# Substitutions in a minibinder against an LprI family protein

The target is a protein of the LprI lysozyme inhibitor family from Aeromonadaceae, possibly a single domain of it. Its site combines nonpolar and charged helical surfaces with a glycine-rich loop. The binder is an 83-residue miniprotein that meets this site mainly through helix 2.

Target sequence: MIILGYFFASSIAMFDVKQCEKLDLTARFKCVEMLYNKSDAELNKVYKNLFSYLQNDYEGIGEPRTKYLKLAQRDWIKFRDSSCNFENPQGMGSGGEGFGVEYLTCQLEKTADRIDYLNKFNQN

Starting binder sequence: NEEIKKEIEELKKKHAEAKIKKDVVEGKIKILSTLLKEYPGYFSKEQIEEIEKAKREFLKKWSYISVYMFKIRNRIKRLEDEL

Folding the sequences together gives this model.
């Protein structure tokens, strides 16, 4: 269905590691790192835009949503990092030569998912 | 804030030290890769496998150092956000 294809072509498709898959291992790591850096910049942009929108939308009555957005993002970063450590444990001998690519791919994909999540709340 | 700035400087030092080690390992990988690519007829089948095994071990070290450095950079970013 076109609608399902459209949803699956979101941030995950833009940061798809398939564009790195034919490179040797050191080049593949650098390729995924470049994608991560782009996704981190996009996440920061999306977060700042949402923060500003919610700040400007606040009428001064009750709890500002910016308080909880900030807390949620801080907690999400901790969750992402611990989740990627759980999925890709760091000990010598625990992963093969591909450990670095796998760890960064985890970071990239979770960051892309977070971008999609935050975009749900932006009404611009 | 002085305590946060001191931690950032210590992390930058650790990152720089790791970069030196990473560059050494990367150079070894490059040498082994070049030997296999440019001089394949110089080596027996057994020697090729020994070179490939050594290359895999250096790639594991390279990968470990690279993630260590990535985590340092992320921690620095978070500390800078606290300033």
């Amino acid at each position: 269905m076109i609608i399902l294809g459209y949803f699956f072509a979101s941030s995950i498709a833009m940061f798809d590691v398939k564009q790195c898959e034919k490179l040797d291992l050191t080049a593949r790591f650098k390729c995924v790192e470049m994608l991560y850096n782009k996704s981190d910049a996009e996440l920061n942009k999306v977060y700042k835009n949402l923060f500003s929108y919610l700040q400007n939308d606040y009428e001064g009555i009750g709890e500002p949503r910016t308080k909880y957005l900030k807390l949620a993002q801080r907690d999400w970063i901790k969750f992402r990092d611990s989740s990627c450590n759980f999925e890709n444990p760091q000990g010598m001998g625990s992963g093969g030569e591909g450990f670095g690519v796998e760890y960064l791919t985890c970071q990239l994909e979770k960051t892309a998912d977070r971008i999609d999540y935050l975009n749900k709340f932006n009404q611009n | 804030n002085e305590e946060i700035k001191k931690e950032i400087e210590e992390l930058k030092k650790k990152h720089a030290e790791a970069k030196i080690k990473k560059d050494v390992v990367e150079g070894k990988i490059k040498i082994l890769s070049t030997l296999l690519k440019e001089y394949p007829g110089y080596f027996s089948k057994e020697q090729i496998e020994e070179i490939e095994k050594a290359k895999r071990e250096f790639l594991k070290k390279w990968s470990y150092i690279s993630v260590y450095m990535f985590k340092i950079r992320n921690r620095i970013k978070r500390l800078e956000d606290e300033l």

All structures and effects described here are computed predictions, and real binding may differ. Each variant is made from, and compared with, the best design so far, called the parent. Substitutions are always in the binder, and target residues are identified as such.

## The middle of helix 2

The first variant combines E38D, S63D, V67I and R73K. In the parent, S63 hydrogen-bonds to the backbone of target G100, V67 lies against target F99, G100 and Y103, R73 pairs with target E33, and E38 has no stable contact. Predicted engagement of the target wanes. D63 keeps the backbone bond and I67 adds target F29 and Q90, but K73 makes no salt bridge. Placing a carboxylate beside target F99 may cost more than the added packing returns.

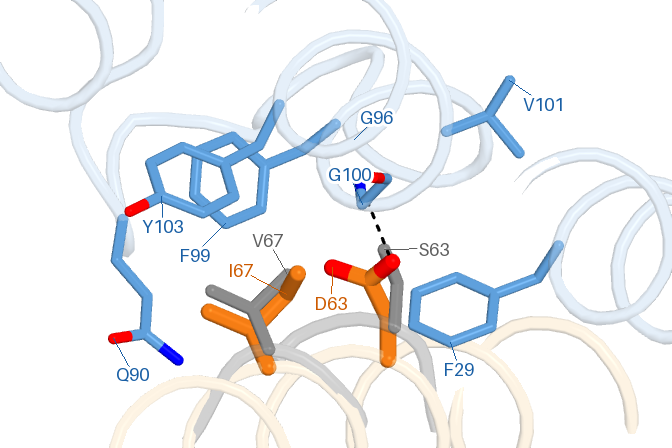
V67I and S63D near target F29, F99, G100 and Y103, with old side chains in gray, new ones in orange and target residues in blue. Dashes in these pictures mark polar contacts in a single prediction; a bond that most other predictions lack is treated as absent in the text.

R56H, L59P, Y64H and V67F come next. R56 rests on target E97, L59 on target L25 and V67 on target F99, G100 and Y103, while Y64 grazes target Q90 and F99. In this variant, modelled recognition of the target is poorer. F67 additionally reaches target G91, but H56 only brushes target E97. P59 still meets target L25, though proline lacks a backbone amide hydrogen and may strain the helix.

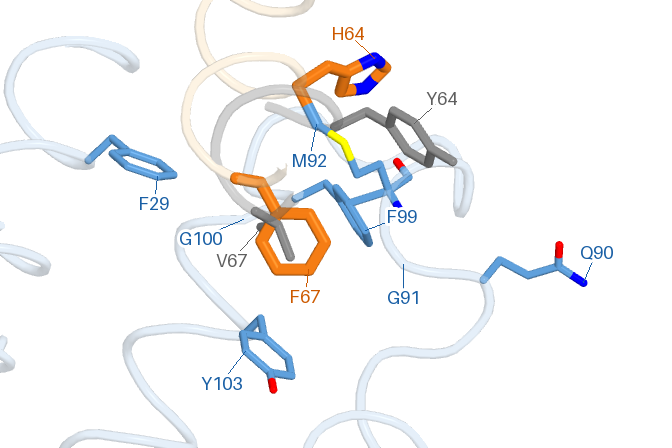
V67F and Y64H near target Q90, G91, F99 and Y103.

Another variant carries K22R, F43L, V67I and N74Q. K22 and F43 have no lasting target contact, V67 sits on the patch around target G100, and N74 only skims target Y36, R80 and Q107. With these substitutions, the predicted association seems to improve, and the variant becomes the parent. I67 reaches target F29, and the longer Q74 hydrogen-bonds to target Y36 and Q107. Both plausibly help, although V67I also appeared in a weaker variant and neither is tested alone.

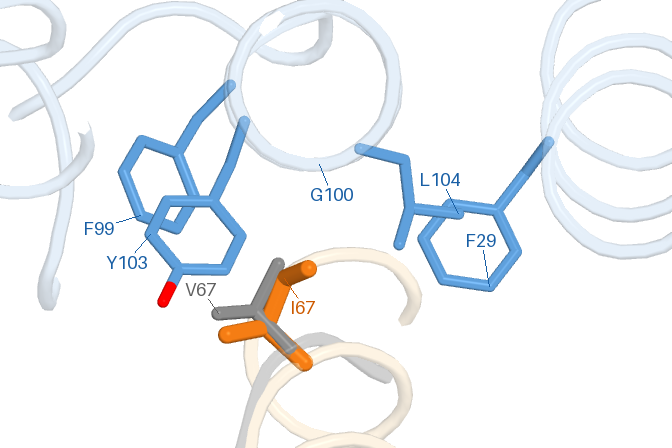
V67I among target F29, F99, G100, Y103 and L104.

K60R, S63P and F70W replace a lysine lying on target G96 and E97, a serine now bonded to the backbone of target E97, and a ring set among target Y36, Y103, L104 and Q107. Binding is predicted to be impaired. P63 loses the backbone bond and R60 only grazes the loop. W70 keeps its neighbours and adds target E33, but the Q74 hydrogen bonds disappear, perhaps because the larger ring crowds them.

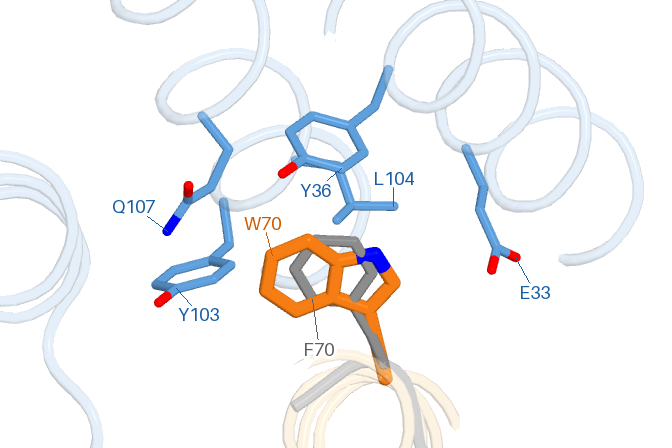
F70W among target E33, Y36, Y103, L104 and Q107.

## The rim of the interface

R22Q, E26A, Y64H and K77E are introduced together. E26 and K77 form salt bridges with target K30 and D40, respectively, Y64 now touches target M92, and R22 has no stable partner. With these in place, the target is predicted to be engaged less well than by the parent. A26 and H64 lose their contacts, and E77 brings a negative charge close to target D40. The losses and the repulsion may each contribute.

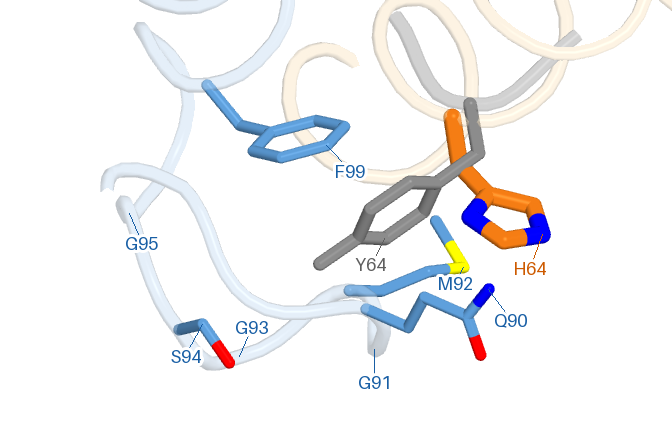
Y64H beside target Q90, M92 and F99.

K61I alters a helix 2 lysine that has no persistent contact with the target. Computed engagement intensifies, and the substitution is carried forward. I61 packs against target M92, and K77 settles more closely on target D40. A branched hydrocarbon suits the nonpolar methionine side chain better than a charged lysine does, which may account for the gain.

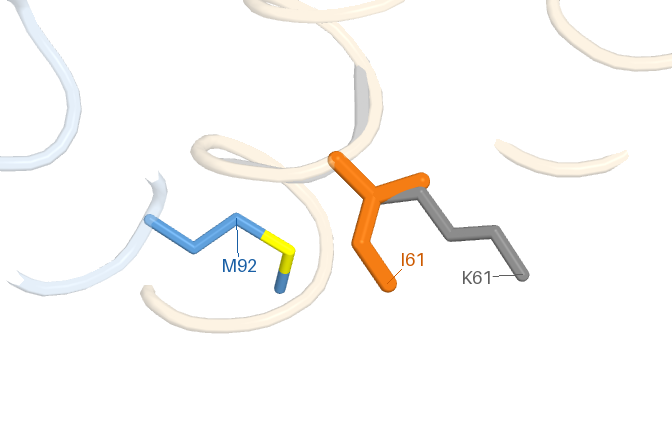
K61I next to target M92.

## The pocket at position 70 and the supporting helix

S66L, F70I and K71Q change the centre of the interface. S66 touches target F29, F70 occupies the pocket of target Y36, Y103, L104 and Q107, and K71 lies along target Y103 while hydrogen-bonding to target N85. Predicted recognition is much poorer. L66 stays on target F29, I70 meets only target F29 and L104, and Q71 bonds to target Y103 instead of N85. Isoleucine probably cannot span the pocket as a flat ring does.

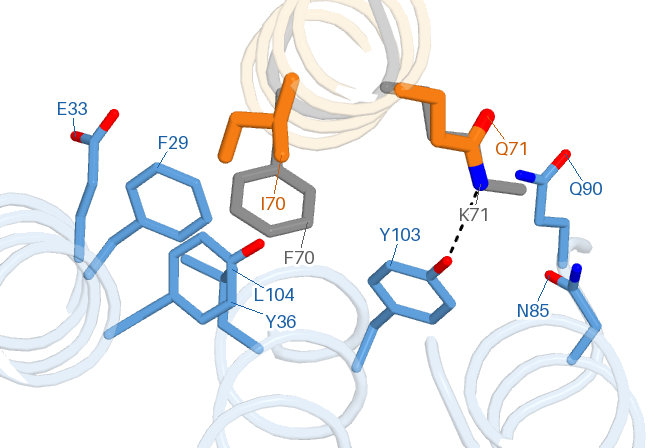
F70I and K71Q near target F29, Y36, N85, Y103 and L104.

E26P, L59V, F70M and Q74M affect the salt bridge to target K30, the packing on target L25 and E97, the pocket ring, and the hydrogen bonds to target Y36 and Q107, respectively. The modelled association seems to deteriorate sharply. The binder cannot be placed reliably, so its new contacts are unknown. A proline in helix 1 and the loss of both the ring and its neighbouring amide are plausible causes.

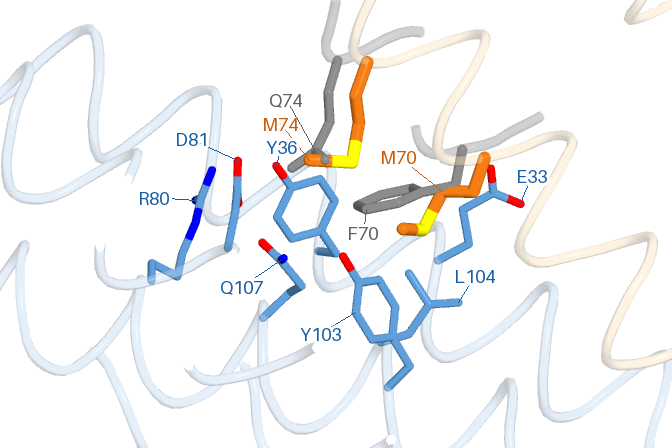
F70M and Q74M near target Y36, Y103, L104 and Q107.

L32A shortens a helix 1 residue that makes no regular contact with the target. Predicted binding is essentially unchanged, and the parent is retained. A32 is likewise out of contact, which suggests that the interface does not rely on a large side chain here.

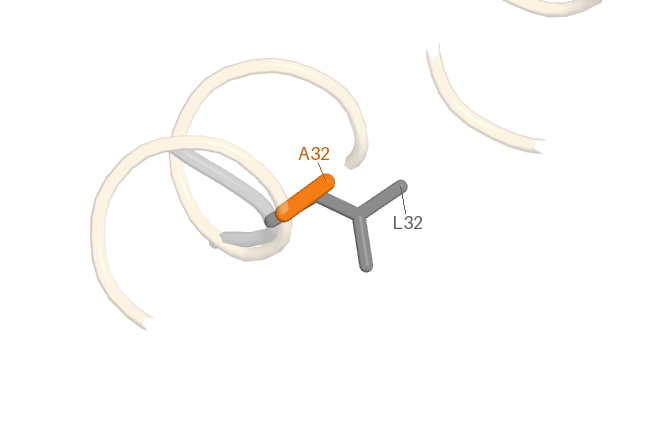
L32A, with no target residue close enough to be drawn.

## The face opposite the glycine-rich loop

R56K, L59Y, I61R and K77M replace residues that touch target E97 (R56 and L59), L25 (L59), M92 (I61) and D40 (K77). The target is predicted to be engaged far less well than by the parent. K56 stays on target E97, and Y59 lies on target L25 and T26. However, R61 leaves target M92, M77 forms no salt bridge, and K60 loses target E97. Reversing the earlier nonpolar gain at position 61 probably contributes, as may the bulk of Y59.

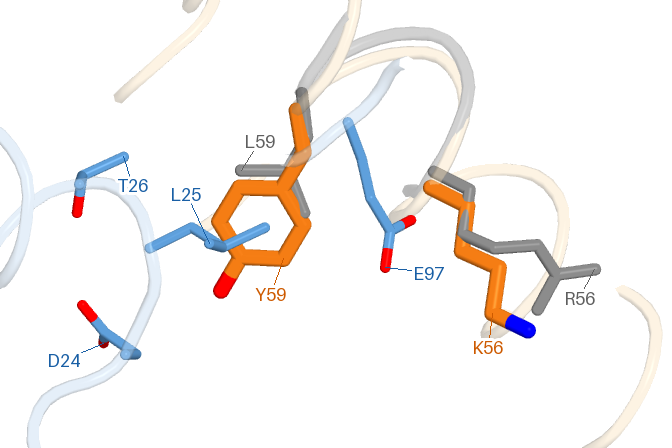
L59Y and R56K near target L25, T26 and E97.

E57Q, K60F and R73K follow. K60 lies on target G96 and E97, whereas neither E57 nor, in this parent, R73 has a stable contact. Predicted engagement intensifies, and all three substitutions are kept. F60 spreads over target G91, G96, E97 and F99, and Y64 gains packing on target Q90 and F99. Glycines leave the backbone accessible to a flat ring, so F60 is the likeliest contributor, although it is not isolated. Q57 and K73 remain out of contact.

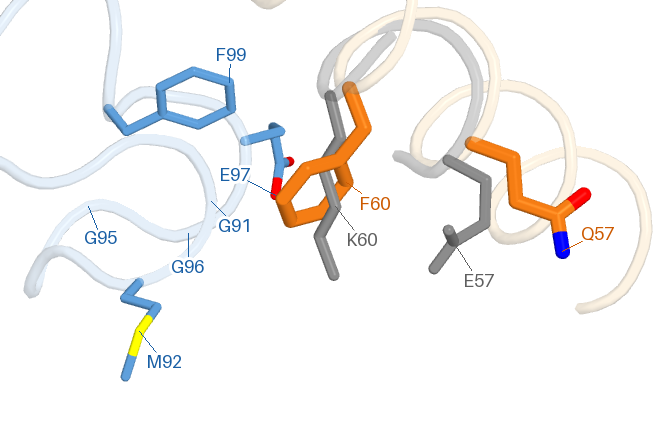
K60F and E57Q near target G91, G96, E97 and F99.

E26R, F60Y, I67V and F70Y reverse the charge facing target K30, add hydroxyls to the rings on the loop and in the pocket, and trim the residue touching target F29, Q90, G100 and Y103. Modelled recognition is poorer. R26 loses the salt bridge, V67 loses target F29 and Q90, and Y60 exchanges target G91 for M92. Y70 hydrogen-bonds to target Q107 while Q74 ceases to, so the new bond may merely replace an existing one.

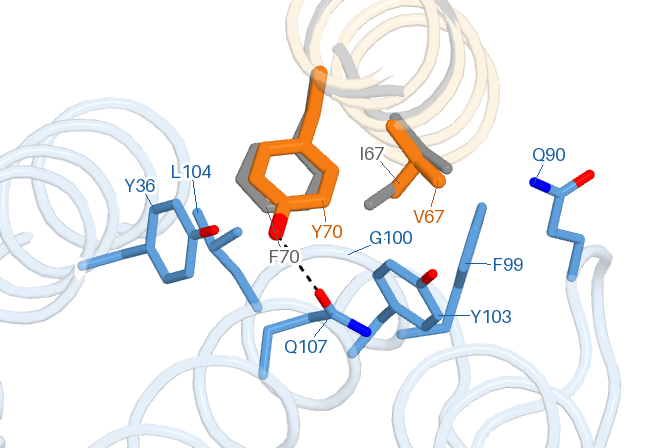
F70Y and I67V near target Y36, G100, Y103 and Q107.

## The C-terminal part of helix 2

K77R exchanges the lysine paired with target D40 for another basic residue. The predicted association seems to hold, and the parent stays. R77 keeps the salt bridge and adds a hydrogen bond to target N37. At this edge of the site, competition from water may leave the extra bond worth little.

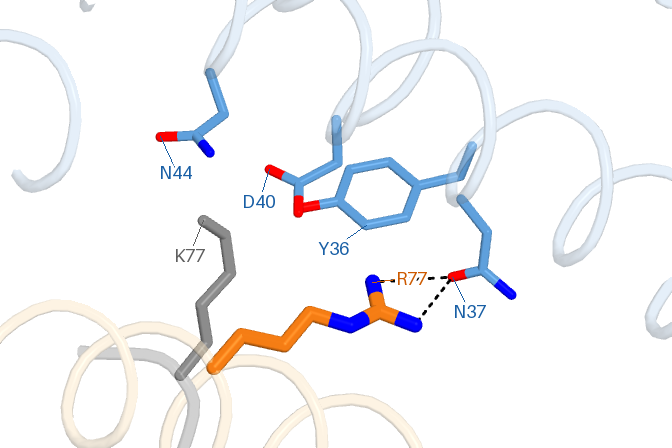
K77R near target N37, D40 and N44.

K77N puts a shorter, neutral amide in place of the same lysine opposite target D40. Computed binding is about the same, and the substitution is not adopted. N77 only brushes target D40, implying that the salt bridge contributes little.

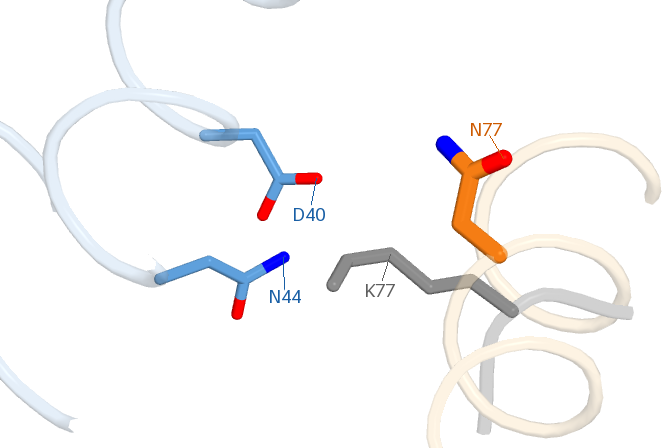
K77N near target D40 and N44.

L59I is combined with K71F, K77F and R78F. L59 touches target L25 and E97, K71 bonds to target N85, and K77 and R78 pair with target D40 and D81, with R78 also near the like charge of target R80. Engagement is predicted to be far worse than with the parent. No dependable arrangement of the complex emerges. Phenyl rings cannot hydrogen-bond as the basic side chains did, and probably suit this polar end of the site poorly.

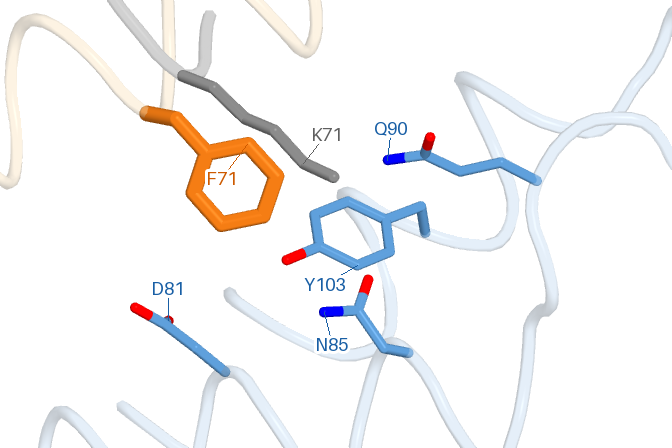
K71F near target D81, N85, Q90 and Y103.

L59I appears again with F60M, F70R and K71A. These alter the contact with target L25, remove the rings on the target's loop and in its pocket, and delete the side chain bonded to target N85. Predicted engagement wanes steeply. The binder's position is again too uncertain to assign contacts. A charge in the largely nonpolar pocket is likely to be costly, though the other substitutions may share responsibility.

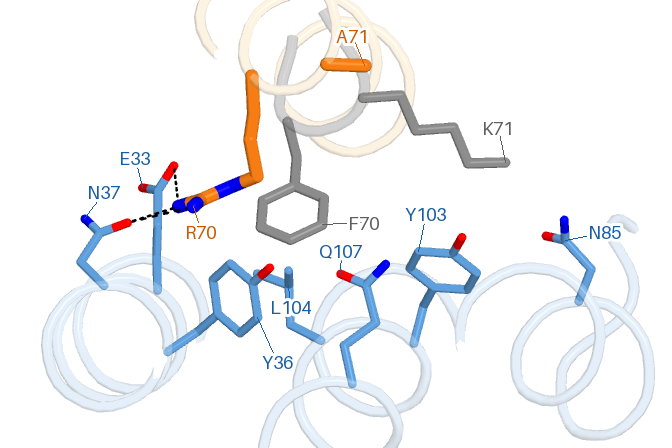
F70R and K71A near target Y36, N85, Y103 and L104.

## The centre and flanks of the helix 2 face

R56Y, S63W and F70I replace the arginine on target E97, the serine that bonds to that residue's backbone and touches target F99, and the pocket ring. Modelled recognition is much poorer. Y56 hydrogen-bonds to target E97, and W63 touches target L25 and E97 through G100 but lacks the backbone bond. F60 loses target G96 and E97, and I70 meets only target E33. The bulky tryptophan may wedge the helix away while the pocket goes unfilled.

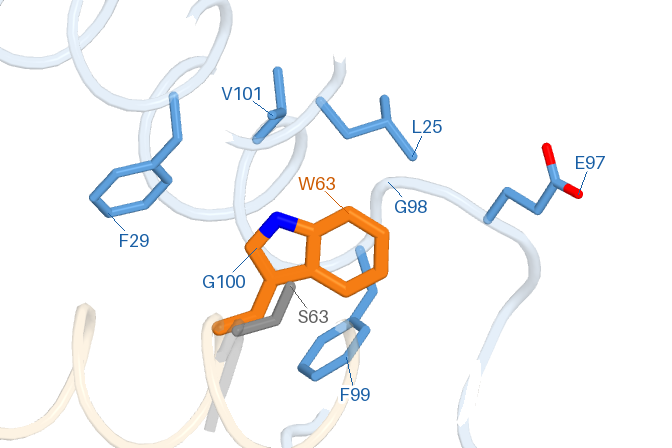
S63W near target L25, E97, F99 and G100.

W62M replaces a tryptophan that lies against target T26 and F29. The predicted association seems to deteriorate markedly. M62 touches the same residues, but I67 loses target F29 and K71 loses target Y103. New contacts, including a salt bridge from R22 to target E33, do not compensate. The broad, rigid indole probably sets the position of the helix in a way that flexible methionine cannot.

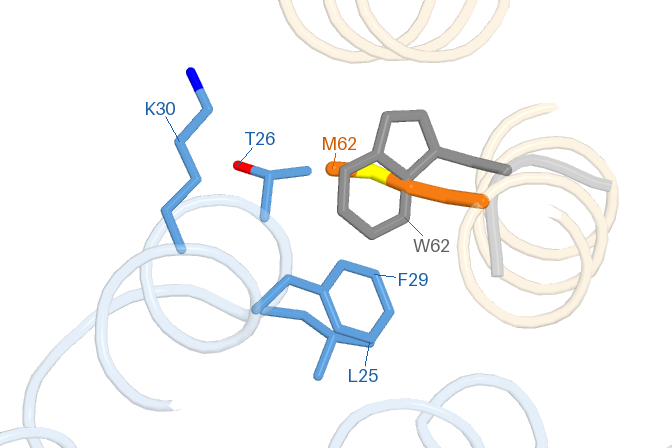
W62M near target L25, T26, F29 and K30.

K77G removes the side chain that pairs with target D40. Predicted binding is essentially unchanged, and the parent stands. G77 has no stable target contact, which agrees with K77R and K77N in suggesting that this salt bridge is dispensable.

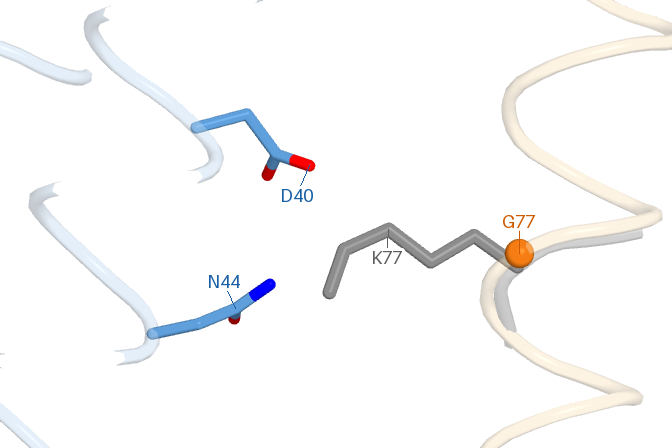
K77G near target D40 and N44.

## The resulting design

The best design carries K22R, F43L, E57Q, K60F, K61I, V67I, R73K and N74Q. It is predicted to bind far better than the starting design, and its interface is modelled with confidence.

Final binder sequence: NEEIKKEIEELKKKHAEAKIKRDVVEGKIKILSTLLKEYPGYLSKEQIEEIEKAKRQFLFIWSYISIYMFKIKQRIKRLEDEL

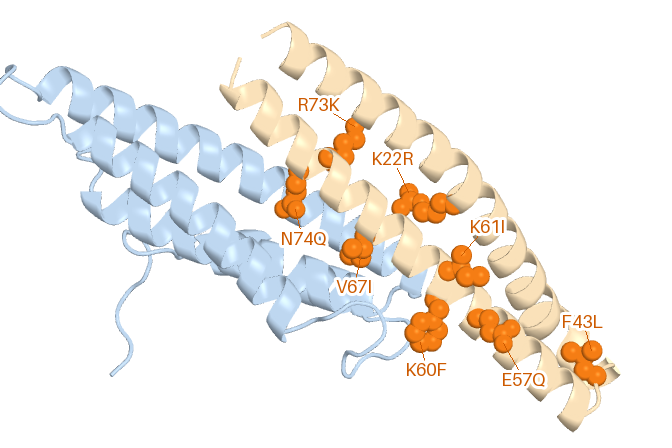
The final complex, with the target in pale blue, the binder in pale orange and side chains that differ from the start as orange spheres.

## Side chains suited to this site

The predictions favor a helix presenting aromatic side chains along its face: W62 against target T26 and F29, F60 over the glycine-rich loop, and F70 among target Y36, Y103, L104 and Q107. W62 has the most direct support because it is replaced alone. Every variant that replaces F70 fares worse, but each has other substitutions too.

Around these rings, the models favor leucine at 59 against target L25, isoleucine at 67 near target F29 and Y103, and a small hydrogen-bonding serine at 63 beside the target's backbone. Isoleucine is preferred to lysine at 61, although its contact with target M92 is not among those of the final model. The favored polar residues are Q74, reaching target Y36 and Q107, K71, reaching target N85, and E26, opposite target K30, all on evidence from combined substitutions.

Position 77 accepts arginine, asparagine or glycine, and position 32 accepts alanine, without predicted gain. The predictions argue against losing the ring at 62 or 70, placing proline within the helices, adding bulk or charge at 63, and covering the polar end of the site with nonpolar rings.